# Mutations in a minibinder against an ABM domain-containing protein

The target was an ABM domain-containing protein from Rhodobacterales.

Target sequence: MIIRIFQVTVHEGKEDEFRDFFLDTALPLMKRQDGLVSITPGLPRPESPQDFTMVMVWTDLGALRAFAGEDWRHAHIHADEANLVKARRLSHYELAESAS

Starting binder sequence: NEEEEEDEGSEEGERRRLARLRRIIRRAKRMLRVARRRLRRARGKKAKKYRKAEKNLSYFITFLKDFERQGVGRRSLKSIEEVFRRKYRALYN

Structure prediction before any mutation:
């Protein structure tokens, strides 16, 4: 199983409007994906008040590619979105057996 | 026991899905222009409603452009079409 961590930093003062989109639009869209084992949305903490995350677990690479397409490894900021979001980051890990 | 049938269908399928996504993006951009026009004329509670819709739709369009650049899978496109129909199109008709 593959862990996919999506992170976004929004511009100062945009936190509330992005939170509305994040929870009411992005999250429901993601929950409808076949092969998505779990999704944990993260809202900002006071230490990083502009940062949002989605921590996802996908069944396999096939399911992830069916969702994200050929360029599934990368997150880029489009030129016309620079006024909406400040940064995006995307990372992937192999799910290890839980040990806690 | 090999079934290497439709490699052409895979590339053509991707091109068709991209075309459908771009149509949704164009419609969403048109709705954004309408929302912005209504916001300029709105007052009180209506102004707050249209401002919220304008921002949410702006983020949605940006979200869709990621799929346009990265490619769009069949299941992702289906979910995008459903969200667009339910959440945005009804608000502006």

Every structure described here, and every gain, loss or lack of change in binding, was estimated by computation rather than measured.

## R75K

R75K gave a better predicted binder than the starting design and was carried forward. In the binder's fourth helix, R75 had packed against the target's loop residue D34 and formed a salt bridge with it. Lysine kept the positive charge and the bridge but lost the packing, so the contacts did not explain the gain.

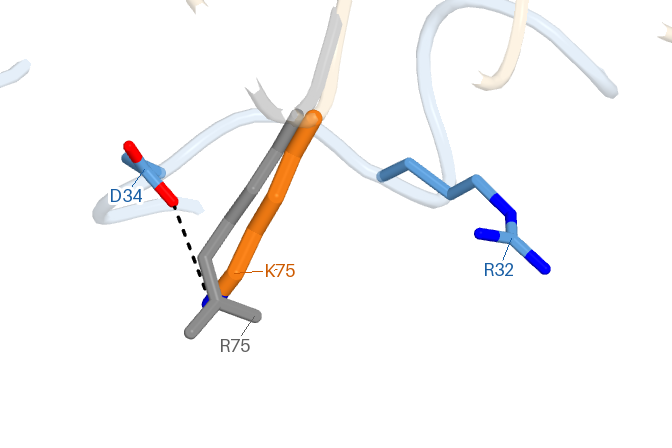
R75K beside target R32 and D34, with the old side chain in gray, the new one in orange and target residues in blue. The close-ups each come from a single predicted structure, whose polar contacts are dashed; a bond that most other predictions lack is treated as absent in the text.

## R20L, T62I and R69E

This mutant was a poorer predicted binder than the best design so far. Binder R20, in the second helix, and T62, in the third, had made no steady target contact in that design, while R69 only grazed target H76. The mutations removed positive charge and added hydrophobic side chains, but no reliable pose emerged to show which change mattered.

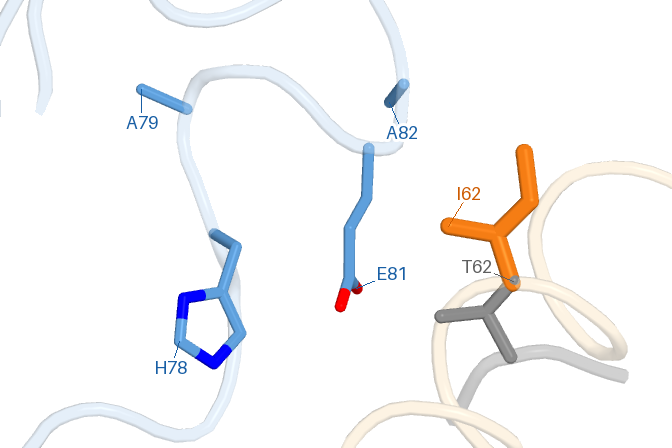
T62I with target H78, A79, E81 and A82.

## K45R

K45R left the design neither a better nor a poorer predicted binder to any clear degree, and it was not kept. Neither side chain at this third-helix position made steady contact with the target, which fitted the neutral result of swapping one positive residue for another.

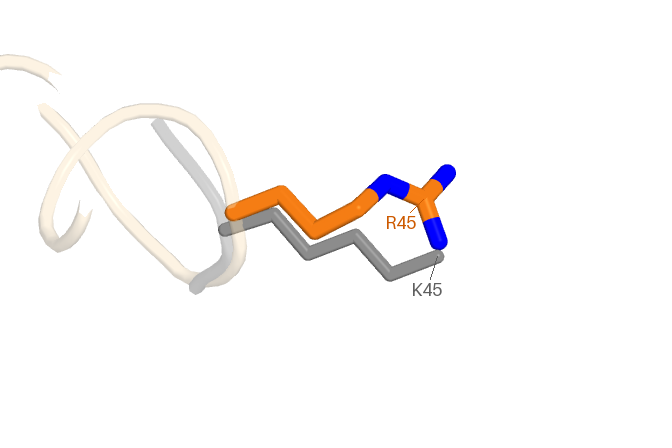
K45R, with no target residue close enough to be drawn.

## K52R, S76F and I80E

Together, K52R, S76F and I80E made a poorer predicted binder. Binder K52 had formed a salt bridge with target D20, and in the fourth helix S76 had hydrogen-bonded to target Q33 while I80 packed against target L29. The mutant could not be placed with confidence. A charge beside that leucine, or a rigid ring in place of the small serine, could each have been costly.

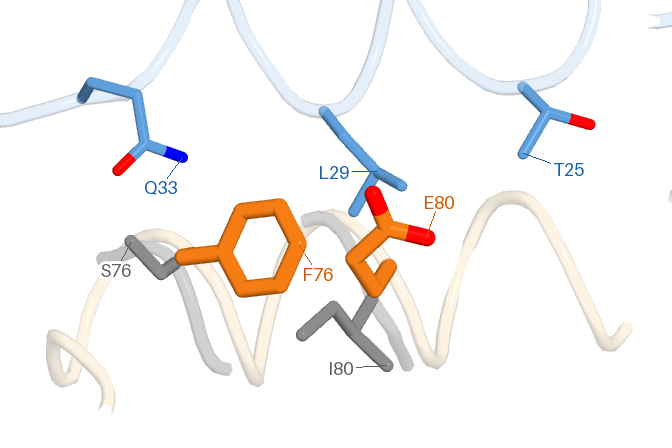
S76F and I80E with target T25, L29 and Q33.

## T62A and S79E

The mutant carrying T62A and S79E was also a poorer predicted binder. Binder T62 had lacked a steady partner, whereas S79 had rested against L29 and R32 on a target helix. Glutamate might have been expected to pair with the arginine, but the pose was too uncertain to show such a bridge or to separate the two mutations.

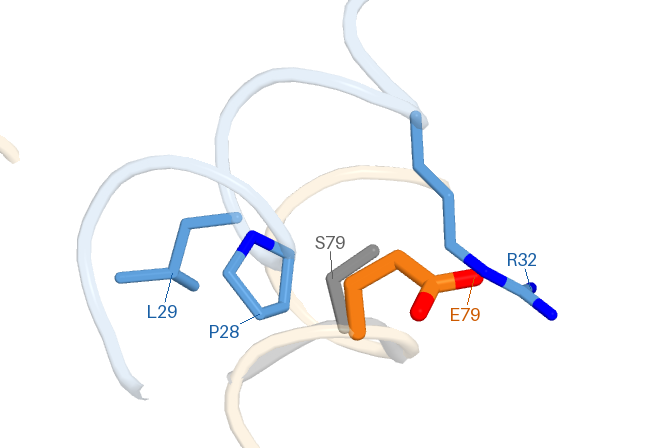
S79E with target P28, L29 and R32.

## E8Q and F67Y

A far poorer predicted binder resulted from E8Q with F67Y. Binder E8 lay in a loop without steady target contact, while the binder's F67, in the third helix, had packed against target Q33. No dependable pose was found. The hydroxyl added at the interface was the likelier cause, though it was not tested alone.

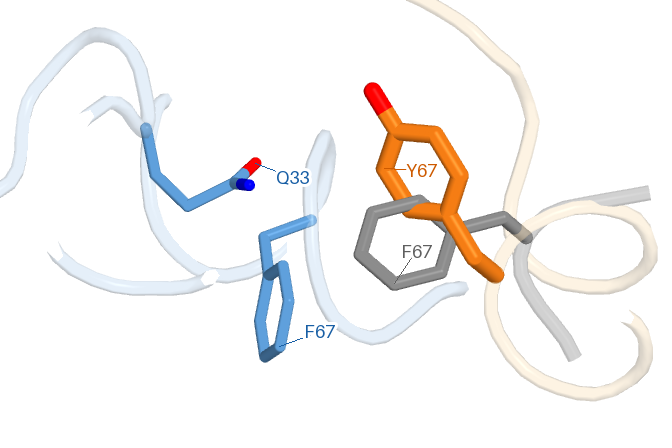
Binder mutation F67Y with the target's Q33 and F67.

## F63Y and K87L

With F63Y and K87L, the design became a far poorer predicted binder. Binder F63 had sat against a hydrophobic patch formed by target F21, A26 and L29, and K87, in the fourth helix, had packed against and hydrogen-bonded to target T25. Tyrosine brought a polar group to the patch, and leucine had no side-chain donor for the hydrogen bond. Either could explain why the mutant had no convincing pose.

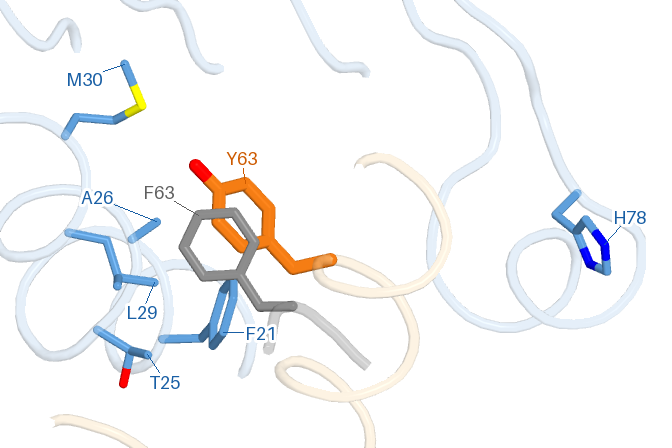
F63Y with target F21, T25, A26, L29 and M30.

## F63K

F63K alone produced a far poorer predicted binder. The phenylalanine's packing against target F21, A26 and L29 gave way to a complex that could not be modelled reliably. Burying a charge among nonpolar side chains is costly, and this result, consistent with the tyrosine mutant, suggested that the patch needed a fully hydrophobic partner.

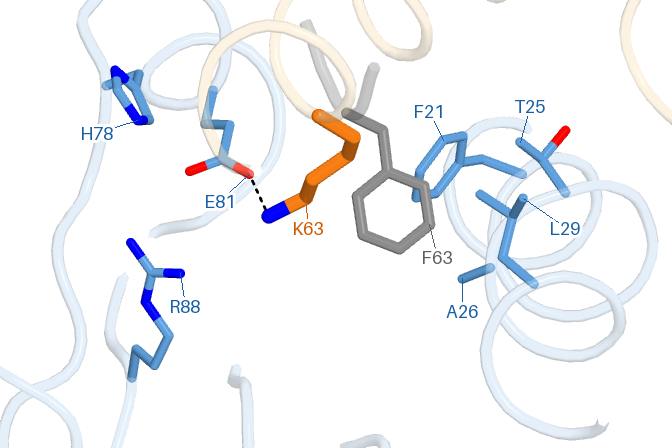
F63K with target F21, T25, A26 and L29.

## F67H

The single mutation F67H yielded a poorer predicted binder. It replaced the binder ring that had packed against target Q33 with a smaller, more polar one, and the pose became uncertain. As with tyrosine, keeping an aromatic ring was apparently not enough, and the nonpolar surface of phenylalanine may have mattered too.

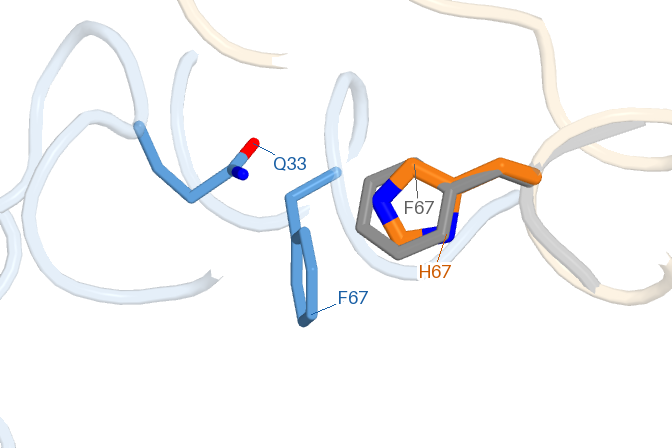
Binder mutation F67H with the target's Q33 and F67.

## F67M, Q70K and K87R

Combining F67M, Q70K and K87R made a far poorer predicted binder. Binder F67 had contacted target Q33, Q70 had packed against target A68, and K87 had hydrogen-bonded to target T25. Methionine preserved hydrophobicity and arginine preserved charge, but both changed shape, while Q70K added a charge. With no trustworthy pose, the loss could not be assigned to any one of them.

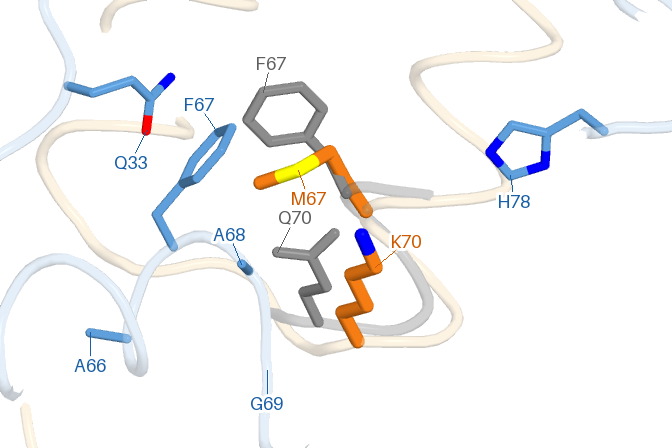
Q70K and F67M with the target's Q33, F67, A68 and H78.

## F60M and S76E

F60M paired with S76E was a poorer predicted binder. Binder F60, in the third helix, had packed against target T25, and S76 had hydrogen-bonded to target Q33. The mutant's placement was unresolved. Losing the ring may have loosened the packing, or the new glutamate may have been repelled by nearby target D34.

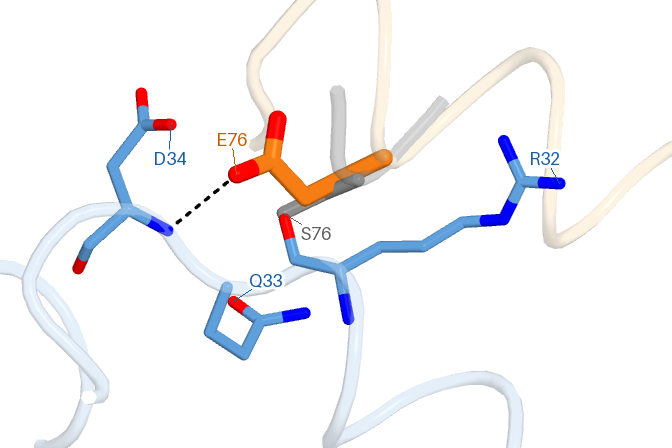
S76E with target R32, Q33 and D34.

## Y59R and D66K

Introducing Y59R and D66K gave a poorer predicted binder. Binder Y59 had hydrogen-bonded to target E17 and packed against E17, F21 and L84, whereas D66 only brushed target H76 and H78. Arginine could in principle pair with E17, but it was probably a weak substitute for a ring against the hydrophobic residues. The uncertain pose and the accompanying charge reversal left this unproven.

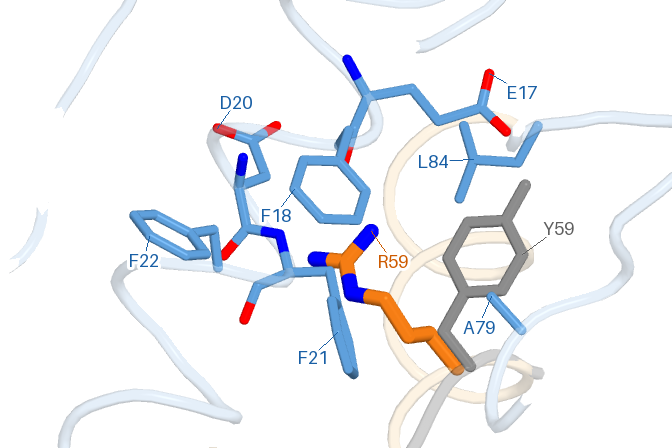
Y59R with target E17, F18, F21 and L84.

## R69K and S76L

R69K with S76L was a far better predicted binder and became the best design so far. Where binder R69 had only grazed target H76, lysine packed against both H76 and H78 in a target loop. Binder L76 hydrogen-bonded to target Q33 through the backbone and added packing against Q33 and the target's F67. Leucine plausibly offered a nonpolar fit that serine, glutamate and the bulkier phenylalanine had not.

The pose also shifted. Binder N56 gained a hydrogen bond to target T25, F60 packed against F21 and K65 against E81, while S79 lost its packing on R32 and I80 its packing on L29. The gain belonged to the pair and this rearrangement as a whole.

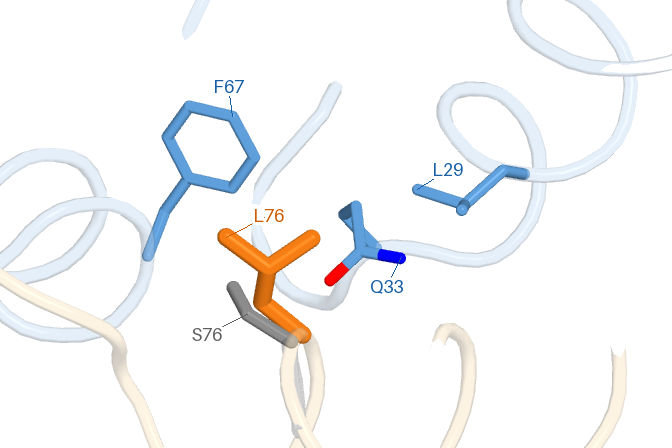
S76L with the target's L29, Q33 and F67.

## K69R and Q70K

Restoring arginine with K69R while adding Q70K made a far poorer predicted binder. Binder position 69 lost its packing against target H76 and H78. Q70 had packed against target D71 and shared a backbone-to-backbone hydrogen bond with it, but K70 scarcely reached A68 and H76.

The pose moved again, and new contacts elsewhere, including a salt bridge from binder K55 to target E17, did not compensate. Both mutations seemed to loosen the hold on the target loop containing D71 and H76.

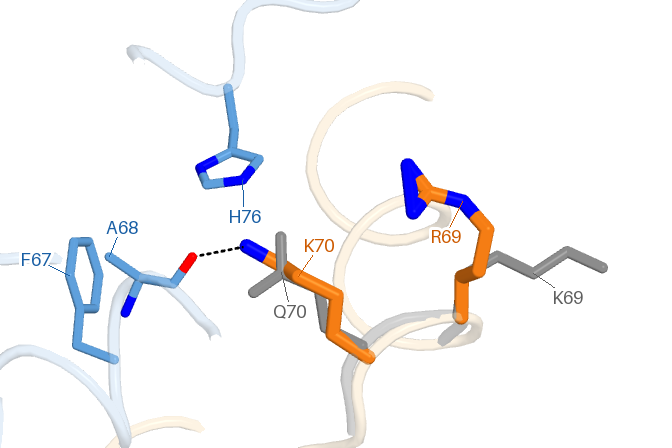
Q70K and K69R with the target's F67, A68 and H76.

## Y59W and K65I

A better predicted binder came from Y59W and K65I, and both were kept. At binder position 59, tryptophan retained tyrosine's hydrogen bond to target E17 and its packing against E17, F18, F21 and L84, and also reached V10 and V85. The larger ring seemed to fill this hydrophobic site more completely while still supplying a donor.

Binder I65 kept the packing on target H78 but gave up lysine's contact with E81 and salt bridge to D80. Binder K29 paired with D80 instead, and salt bridges formed from K55 to target E17 and from D66 to target R88. The hydrogen bond from N56 to target T25 was among the contacts lost. Neither mutation was tested alone.

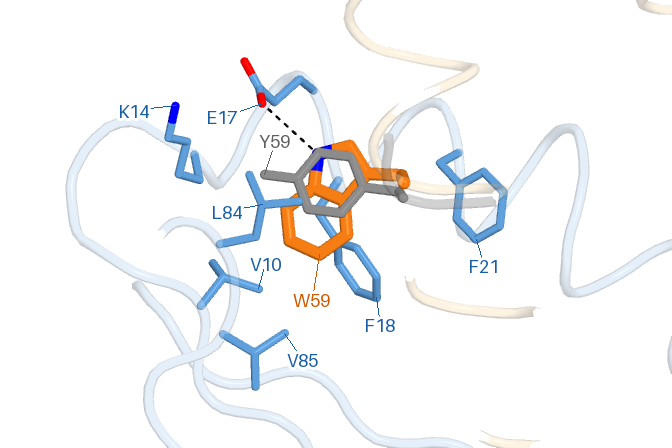
Y59W with target V10, E17, F18, F21, L84 and V85.

## S58Q, T62V and S79D

The mutant with S58Q, T62V and S79D was a better predicted binder and replaced the best design so far. Binder Q58 packed against target L84, which the shorter serine had hardly reached, and V62 packed against target E81 as threonine had. D79 kept the hydrogen bond to target Q33 and traded packing on L29 for a salt bridge with R32. Some packing by binder Q70 and K75 was lost.

The new bridge was a plausible contributor, but the earlier S79E mutant, with a different companion mutation and parent design, had fared badly. Negative charge alone was therefore no guarantee.

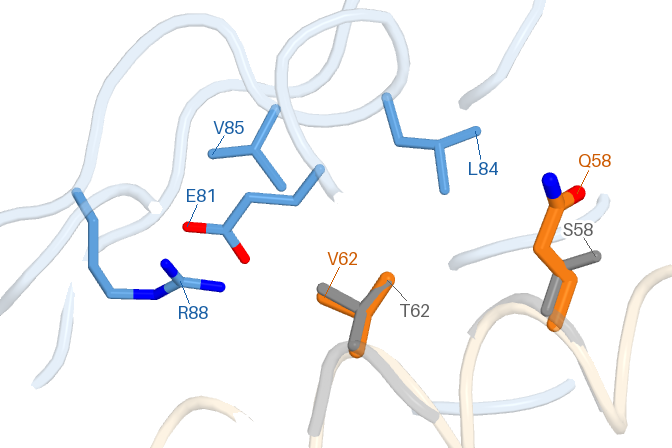
T62V and S58Q with target E81, L84, V85 and R88.

## S10T, N56M and V83Q

S10T, N56M and V83Q added up to a poorer predicted binder. Binder loop position 10 had no steady target contact before or after. M56 packed against target E17, D20 and F21, and Q83 against T25 and L29, where the old side chains had made only glancing contact.

However, binder Q58 lost its packing on target L84, and G71 lost a backbone hydrogen bond to target A68. The added contacts may have come at the expense of fit elsewhere, though they did not clearly explain the result.

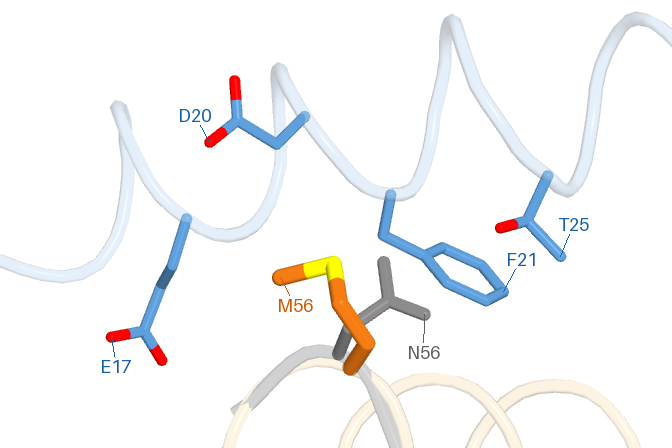
N56M with target E17, D20, F21 and T25.

## Q70H and D79Y

Q70H with D79Y made a far poorer predicted binder. Binder Q70 had hydrogen-bonded to target R4 and to the backbone of D71, whereas histidine only skimmed the surrounding loop. Y79 packed against target R32 and hydrogen-bonded to its backbone, but lost aspartate's salt bridge and its bond to Q33.

Backbone hydrogen bonds from binder G71 to target A68 and from L76 to Q33 also disappeared. The loss of this polar network probably outweighed the added ring packing.

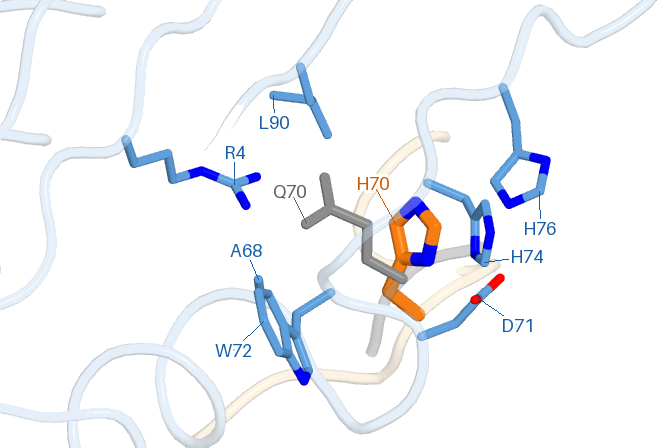
Q70H with target R4, A68, D71, W72, H74 and H76.

## The final design and what the predictions favored

The best design overall carried S58Q, Y59W, T62V, K65I, R69K, R75K, S76L and S79D. It was a far better predicted binder than the starting design, and its interface was modelled with confidence.

Final binder sequence: NEEEEEDEGSEEGERRRLARLRRIIRRAKRMLRVARRRLRRARGKKAKKYRKAEKNLQWFIVFLIDFEKQGVGRKLLKDIEEVFRRKYRALYN

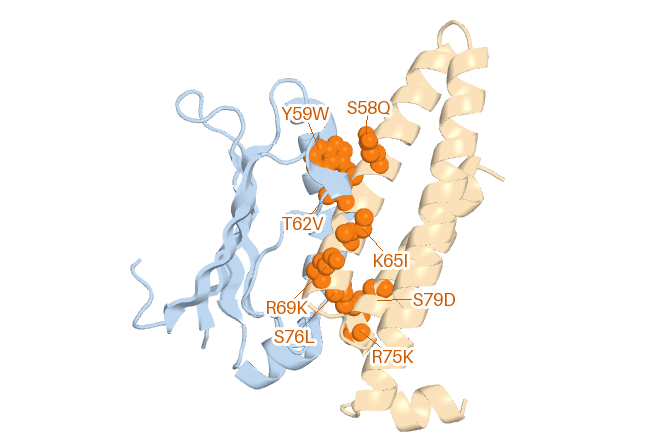
The final complex, with the target in pale blue, the binder in pale orange and side chains that differ from the start as orange spheres.

The predictions favored a hydrophobic core supplied mainly by the binder's third helix. This meant tryptophan at 59 for the site around target F18, F21 and L84, with a hydrogen bond to E17, and phenylalanines at 60 and 63 against target F21, the latter also meeting L29. Binder F67 and L76 covered the target's F67.

Around that core, they favored specific polar partners: lysine at binder position 69 against target H76 and H78, glutamine at 70 for R4 and D71, aspartate at 79 for R32 and Q33, and lysine at 87 for T25. Binder K29 and D66 paired with target D80 and R88, and lysine was preferred to arginine at 75, beside D34.

The clearest changes to avoid were a positive charge at binder position 63 and a polar ring at 67, each tested alone. Every mutant that replaced Q70 or K87 was also a far poorer predicted binder, though always with other mutations present. Extra packing was not favored when the backbone hydrogen bond to target A68 was lost along with it.